Substitutions in a minibinder against a hemerythrin domain

The surface this binder covered was mostly helical, with small alanine and serine side chains set among leucines, and bordered by a less regular stretch near the C-terminus. It belonged to a hemerythrin domain-containing protein from a Thermoanaerobaculia bacterium. All structures and binding effects here were computed, not measured.

Target sequence: MMNIVTALVGEHGPLRSQIDALALAAPRMSAEQLRAAALALSSGIDSHATLEDELLFAPLAASGLVPAGEVEEMFDDHRQIEALLGQLVAPLAETVRADPQQTVSRLATLVRRHFEQEENVLFPAALRALDADELEELGARWADRRGIDVGGLELSTFDAARR

Starting binder, 80 residues: SESGKIDYNGLLKVADFLVKLFIFGLSTEDFPEELEKRIDEIEKFIRSLFSEEIAELLMKAIREIKSVEDLVEFHNRLLR

A model of the two together, with the target as the first chain:
Amino acid sequence: MMNIVTALVGEHGPLRSQIDALALAAPRMSAEQLRAAALALSSGIDSHATLEDELLFAPLAASGLVPAGEVEEMFDDHRQIEALLGQLVAPLAETVRADPQQTVSRLATLVRRHFEQEENVLFPAALRALDADELEELGARWADRRGIDVGGLELSTFDAARR
Amino acid sequence: SESGKIDYNGLLKVADFLVKLFIFGLSTEDFPEELEKRIDEIEKFIRSLFSEEIAELLMKAIREIKSVEDLVEFHNRLLR
């Protein structure tokens, strides 16, 4: 049975790889291409951050067993990541926009640092603060939210819903 | 066996591959052609991760991806 920390760390790898790919490709991209690439990336990052907030950071904050300031830094990082993604995905018709290349650079730096801080500090603290049964229960809720079963992957429903 | 359950790590690997292929295609403006060039590689990769039934469902959906909107929709259904 997977605990919540193992589940969230498992999500970091692909997301880190995707942000690295965006940062590598970005210099050759127009603002519209950056917007499209950010759209492709953002659903995974936003979904991951939401589950972290709900399934780990909120319980940790409520427990009082981890310094409140460290949990608040994680919430703040998620808001900042969301804000940077929002700048990239905003419609280009809006008149004022930060430099998209600089925004990508800031996003990649923040995401890498944030994942390292979680993996090296916050997640180990969570493993010490919560017992194995709690960690596995949260992992089960993660699996339920991800829809990990054959019913969640019924791809013919895409076609049926279109009729 | 757990034939009724999806290997979530496998789904993450598929999503990672497709998102990166899309990013590469945007930078070269070759995304539909890049997907087509790699369709056999993608199928081999997916069949190594999933049962035949699930692999066929995934490949049917992947072959229909023609735009960023299609990719985002596929990704959202894959990793909801």

A script chose the substitutions, all of them in the binder. Each mutant was made from and compared with the baseline, meaning the best design so far.

The first mutant had phenylalanine in place of Gly4 and valine in place of Ile23. Gly4 had shared a backbone hydrogen bond with target Val150, and Ile23 had rested against target Ala21 and Leu22. Predicted affinity fell sharply, and the mutant could not be placed reliably on the target. Losing glycine's flexibility or isoleucine's reach could have been responsible.

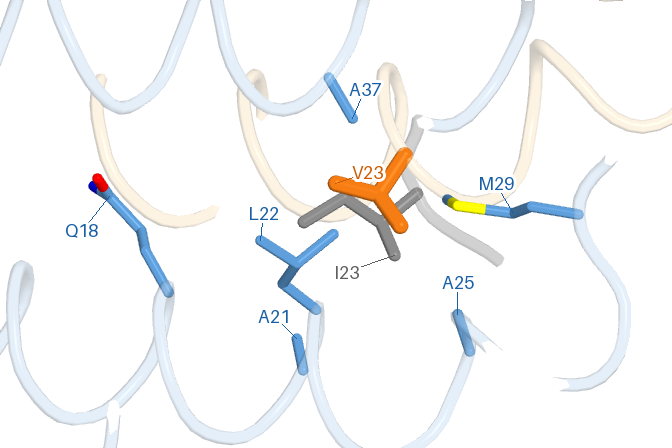
Valine in place of Ile23 near target Ala21 and Leu22, with the old side chain gray, the new one orange and target residues blue. Dashes in these pictures mark polar contacts in a single prediction; only those that persist from model to model count as bonds in the text.

Next came isoleucine in place of both Ser27 and Leu71, with alanine in place of Leu58. Ser27 had grazed target Ala25, Arg28 and Met29, Leu58 had leaned on target Leu153, and Leu71 had no lasting contact. This binder was predicted to engage less tightly than the baseline. Its position was uncertain, though alanine plausibly left a nonpolar contact unfilled.

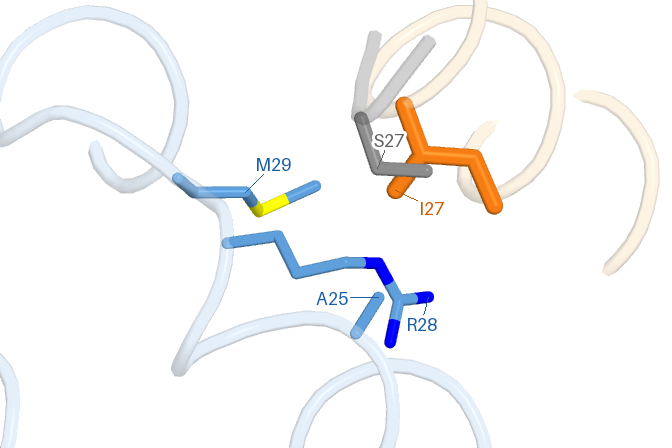
Isoleucine in place of Ser27, overlaid on the baseline pose near target Ala25, Arg28 and Met29.

Histidine in place of Ile23 and tryptophan in place of Leu58 changed the side chains facing target Ala21, Leu22 and Leu153. The binder was expected to bind much less tightly. No dependable arrangement emerged, perhaps because rigid rings fitted poorly where branched aliphatic chains had been.

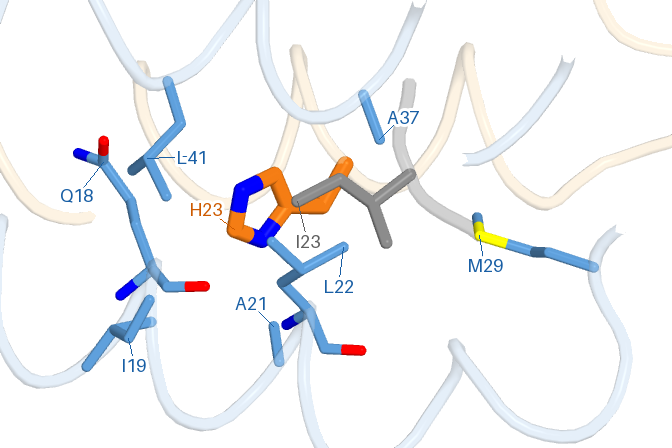
Histidine in place of Ile23, overlaid on the baseline pose near target Ala21, Leu22 and Leu41.

Valine in place of Glu29 came with arginine in place of Leu78. The old residues had only brushed target Gln33 and Leu153, respectively. The pair was likely a large setback for predicted binding, and left the docking unresolved. Such faint contacts did not explain it, though a charge at position 78 might have disturbed the binder's own fold.

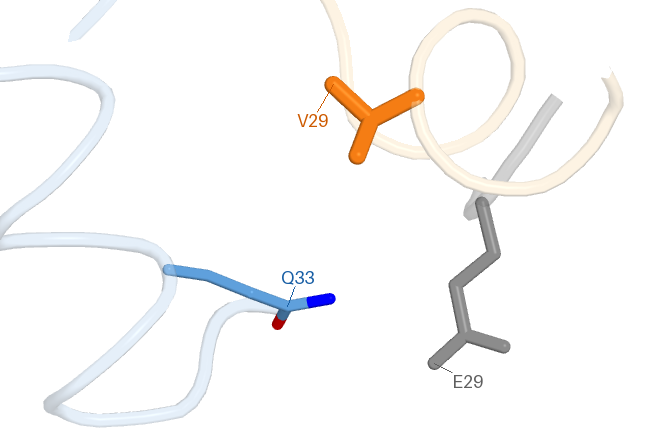
Valine in place of Glu29, overlaid on the baseline pose near target Gln33.

Another mutant carried glutamate in place of Phe22, glycine in place of Glu29 and glutamine in place of Leu79. Phe22 had covered target Ala36 and Ala40, while Glu29 had skimmed target Gln33, and Leu79 target Ser47 and Arg146. It underperformed the baseline badly in prediction, with no trustworthy placement. The glutamate was a reasonable suspect, since alanines offer a buried charge no compensation.

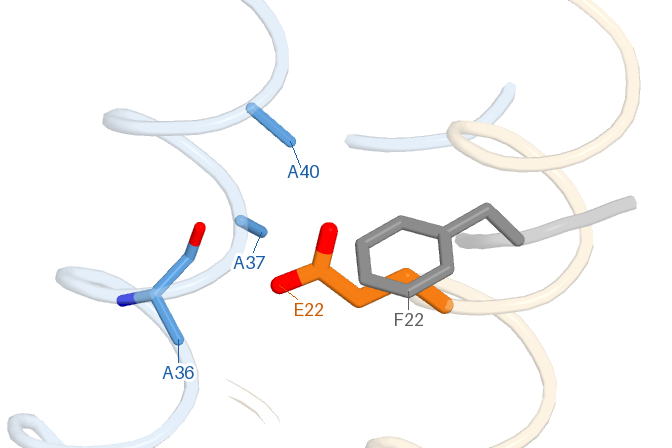
Glutamate in place of Phe22 near target Ala36, Ala37 and Ala40.

Tyrosine in place of Lys20, leucine in place of Val72 and methionine in place of Arg77 followed. Lys20 had hydrogen-bonded to target Ser17 and lain along Ala21, Val72 had met target Ala40, and Arg77 had grazed target Gly152 and Phe158. Modelled engagement waned steeply, leaving the new contacts unknown. Losing the lysine's hydrogen bond or crowding Ala40 might have contributed.

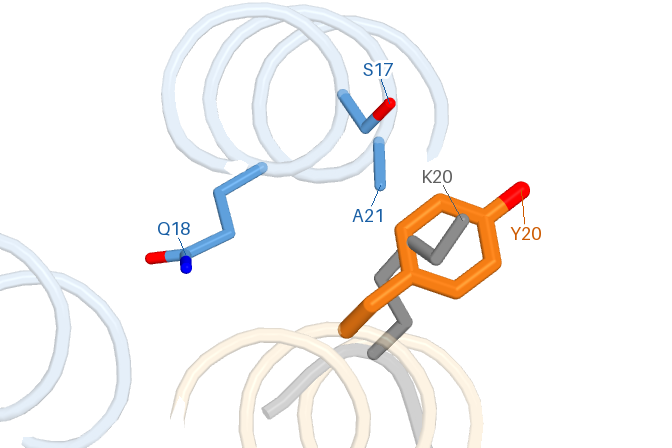
Tyrosine in place of Lys20 near target Ser17, Gln18 and Ala21.

Leucine in place of Ile23, arginine in place of Glu29 and tryptophan in place of Leu79 altered the contact with target Ala21 and Leu22 and the light touches on target Gln33, Ser47 and Arg146. Predicted affinity fell, and the binder's location was doubtful. Changed branching, reversed charge and added bulk could not be told apart as causes.

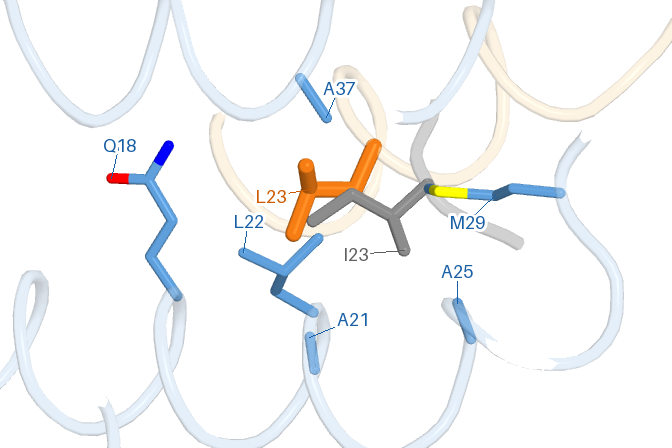
Leucine in place of Ile23 near target Ala21, Leu22 and Met29.

Tyrosine in place of Phe22 was paired with lysine in place of Arg77. The phenylalanine had sat over target Ala36 and Ala40, and the arginine loosely beside target Gly152 and Phe158. The binder was predicted to engage less tightly, without a settled orientation. As with glutamate earlier, a polar group at position 22 may have been unwelcome over the alanines.

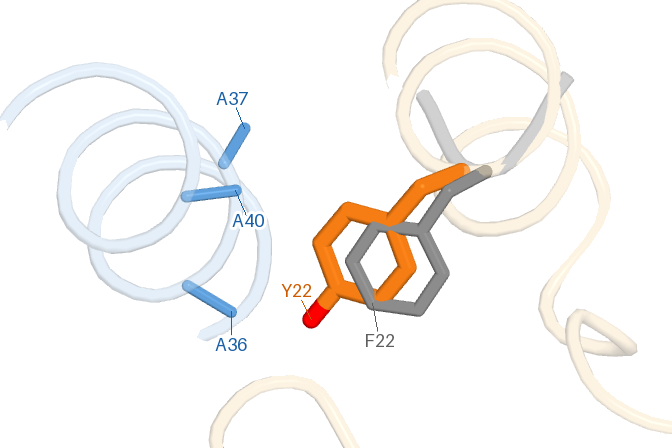
Tyrosine in place of Phe22 near target Ala36, Ala37 and Ala40.

Then came alanine in place of Ile23, next to target Ala21 and Leu22, and isoleucine in place of Leu79, at the fringe of target Ser47 and Arg146. This mutant was expected to bind far less tightly. Its placement was unreliable, but alanine probably could not fill the space isoleucine had occupied.

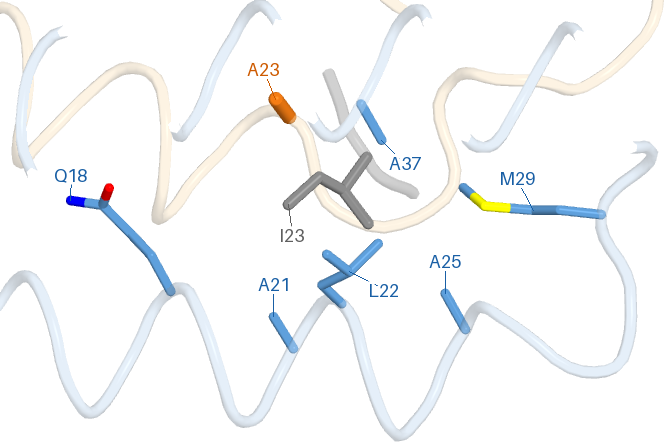
Alanine in place of Ile23, overlaid on the baseline pose near target Ala21 and Leu22.

Lysine in place of Gly10 came with asparagine in place of Leu79. Gly10 had no lasting target contact, and Leu79 had only skimmed target Ser47 and Arg146. The pair was likely a large improvement in predicted binding, and this mutant became the baseline. Asn79 settled against target Ser47, while Lys10 stayed clear of the target. Binder Val19 gained contact with target Leu41, although hydrogen bonds from binder Tyr8 to target Glu11 and binder His75 to target Ser43 disappeared. A compact polar side chain may have suited the serine, and replacing glycine may have steadied the first helix, but neither substitution was tried alone.

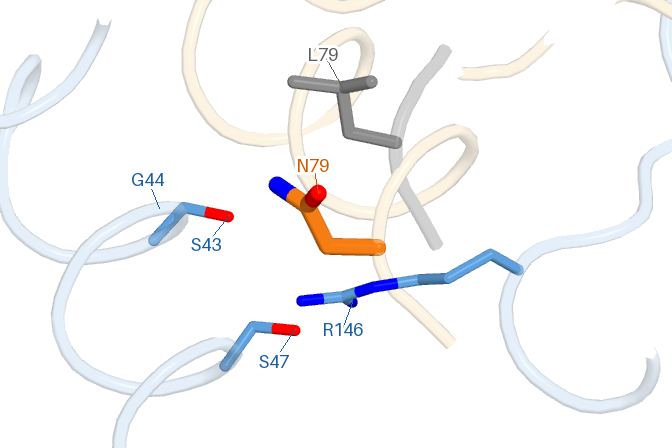
Asparagine in place of Leu79 near target Ser43, Gly44, Ser47 and Arg146.

Onto that baseline went arginine in place of Ile23, asparagine in place of Glu53 and lysine in place of Glu73. Ile23 now touched target Leu41 as well as Ala21 and Leu22, Glu53 grazed target Val150, and Glu73 had no regular partner. The mutant was predicted to underperform the baseline by a wide margin, and no credible complex emerged. A long, charged arginine probably suited that nonpolar patch poorly.

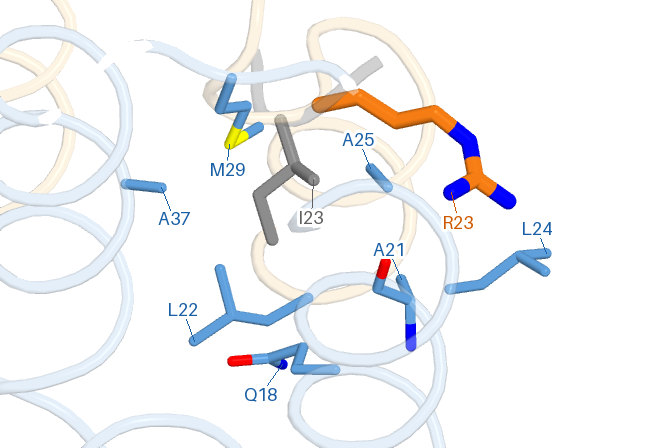
Arginine in place of Ile23, overlaid on the baseline pose near target Ala21, Leu22 and Ala25.

Leucine in place of Ile23 returned, this time with tyrosine in place of Arg77. Ile23 had contacted target Ala21, Leu22 and Leu41, while Arg77 had hydrogen-bonded to the backbone of target Gly152 and lain against Phe158. Computed engagement waned greatly. Leu23 met target Ala37 instead, and Tyr77 kept the hydrogen bond but traded Phe158 for Leu153. Binder Val19 lost target Leu41, and binder Phe22 lost target Ala36 and Ala40. Binder Leu79's replacement, Asn79, gained target Gly44 and binder His75 gained target Ala40, but binder Glu69 approached the like-charged target Glu32. The first helix seemed to have slipped from its nonpolar seat.

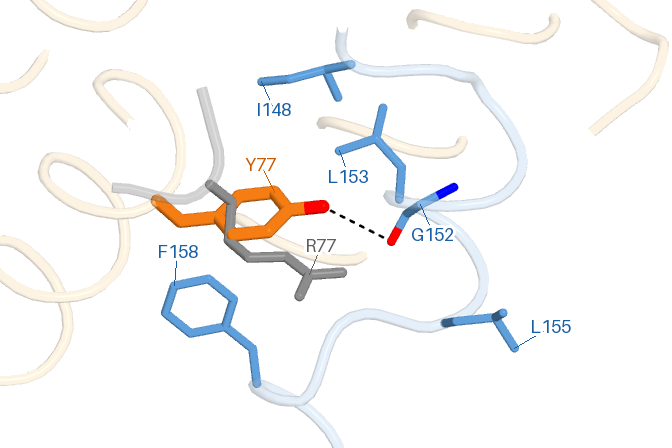
Tyrosine in place of Arg77 near target Gly152, Leu153 and Phe158.

The next mutant had glutamine in place of Leu26, glycine in place of Glu53 and alanine in place of Val68. Leu26 had covered target Ala36 and Ala37 while its backbone hydrogen-bonded to Gln33. Glu53 had brushed target Val150, and Val68 had touched target Ala36 and Ala40. Predicted affinity fell. Gln26 kept only the backbone bond, Gly53 made no lasting contact, and Ala68 reached only Ala36. Binder Ile6 also lost target Asp149 and Leu153, and binder Asn79 lost target Ser47. Thinner nonpolar cover over the alanines was a likely cause.

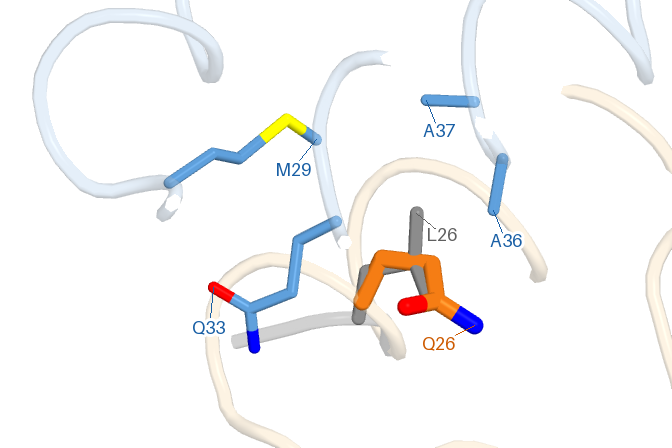
Glutamine in place of Leu26 near target Gln33, Ala36 and Ala37.

Serine in place of Asp16, tyrosine in place of Ser67 and lysine in place of Arg77 came together. Asp16 had touched target Pro14 and hydrogen-bonded to Ser17, Ser67 had no stable contact, and Arg77 had engaged target Gly152 and Phe158. The binder was predicted to engage much less tightly, and its docking was ambiguous. The shorter serine or the missing guanidinium group might have cost a hydrogen bond.

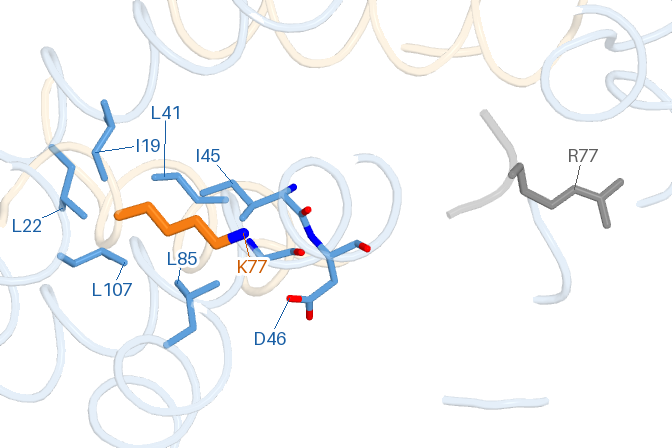
Lysine in place of Arg77, overlaid on the baseline pose, with target Ile19, Leu22, Leu41 and Ile45 among the residues drawn.

Threonine in place of Ile6 was combined with glycine in place of Tyr8. Ile6 had nestled among target Ile148, Asp149, Val150 and Leu153, with a backbone hydrogen bond to Ile148. Tyr8 had lain against target Trp142 and Arg146, hydrogen-bonding to the latter. The mutant was expected to bind far less tightly and could not be positioned with confidence. Removing an aromatic ring and making its nonpolar neighbour more polar probably loosened this end of the interface.

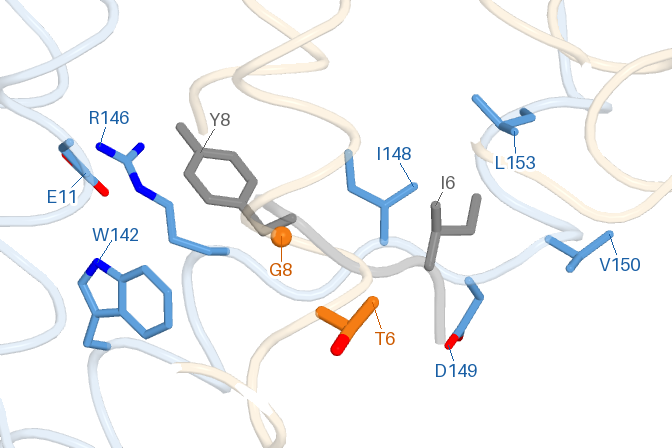
Threonine in place of Ile6 and glycine in place of Tyr8, overlaid on the baseline pose near target Trp142, Arg146, Ile148 and Val150.

Lysine in place of Ile6, valine in place of Ile23 and methionine in place of Ser67 followed. Ile6 had gripped the target loop around Ile148, Ile23 had met target Ala21, Leu22 and Leu41, and Ser67 had no regular partner. Together they were likely a major setback for predicted binding. The binder adopted a different pose, in which none of the new residues kept steady contact. Weakening both nonpolar anchors may have released it from its original position.

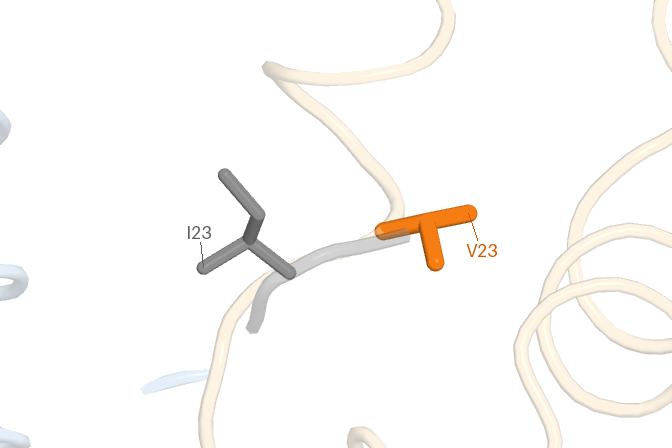
Valine in place of Ile23, with the baseline binder overlaid on the mutant's pose and no target residue near enough to draw.

Leucine in place of Lys5 came with methionine in place of Leu71. Lys5 had lightly touched target Gly147, Ile148 and Asp149, and Leu71 had grazed target Ala40. The mutant fell far short of the baseline in prediction, with its placement in doubt. These marginal contacts did not account for the size of the drop.

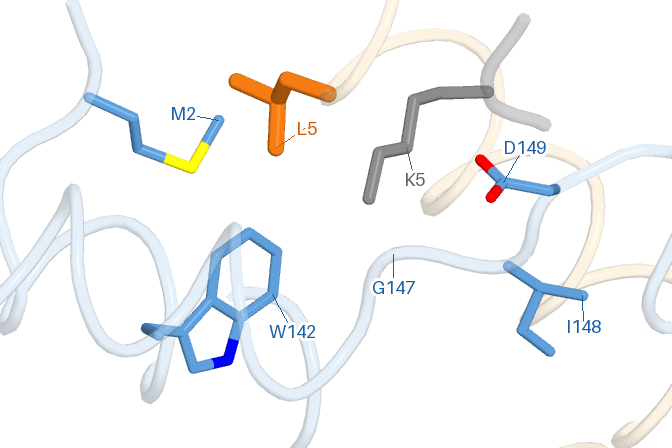
Leucine in place of Lys5, overlaid on the baseline pose near target Gly147, Ile148 and Asp149.

Leucine in place of both Gly4 and His75 was combined with lysine in place of Asn76. Gly4 had skimmed target Ile148, Asp149 and Val150, His75 had rested on target Ser43, and Asn76 had hydrogen-bonded to that serine. Predicted engagement intensified greatly, and this mutant became the baseline. Leu75 lay against target Ala40 with its backbone hydrogen-bonded to Ser43, Lys76 leaned on Ser43, and Leu4 remained peripheral. Binder Ile23, Leu58 and Lys60 gained target Met29, Val150 and Glu154, respectively, while binder Ile6 lost target Asp149 and Leu153 and binder Phe22 lost target Ala40. Leucine plausibly suited Ala40 better than histidine had, though no substitution could be credited individually.

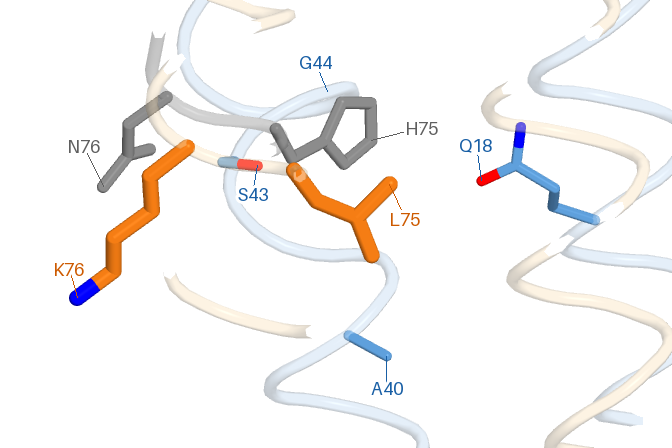
Leucine in place of His75 and lysine in place of Asn76 near target Ala40, Ser43 and Gly44.

That mutant was the best design overall, carrying Leu4, Lys10, Leu75, Lys76 and Asn79. It had a confidently modelled interface and was predicted to bind far better than the starting binder.

Final binder: SESLKIDYNKLLKVADFLVKLFIFGLSTEDFPEELEKRIDEIEKFIRSLFSEEIAELLMKAIREIKSVEDLVEFLKRLNR

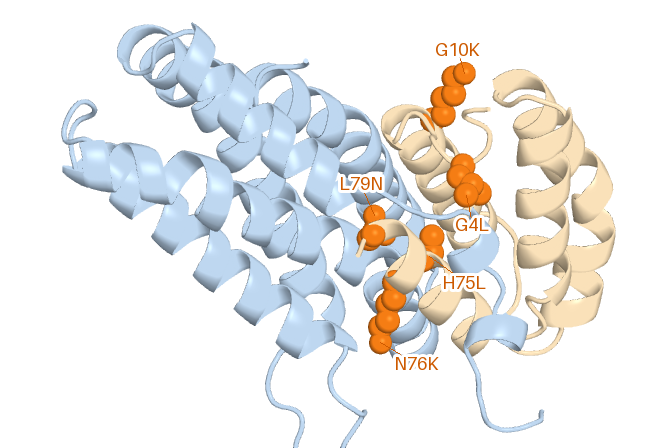
The whole final complex, with the target pale blue, the binder pale orange and side chains that differ from the start as orange spheres.

Because substitutions always came in groups, the advice for any one position is an inference. The predictions favored nonpolar cover for the target's alanines: binder Phe22 over Ala36 and Ala37, binder Leu75 over Ala40, and binder Ile23 against Ala21, Leu22 and Met29. Every mutant that replaced Ile23 fared worse, even with valine or leucine. At the other end, they favored a nonpolar binder Ile6 and Leu58 by target Val150, and an aromatic binder Tyr8 against target Trp142 and Arg146.

Polar side chains were favored where they had partners. Binder Asp16 and Lys20 hydrogen-bonded to target Ser17, and binder Asn79 to target Ser43. Binder Lys60 formed a salt bridge with target Glu154, while binder Arg77 bonded to that residue's backbone and lay against target Leu153, Leu155 and Phe158. The predictions argued against putting polar or charged groups on the nonpolar patches, trimming the anchoring side chains, or assuming that a lightly touching position was free to change.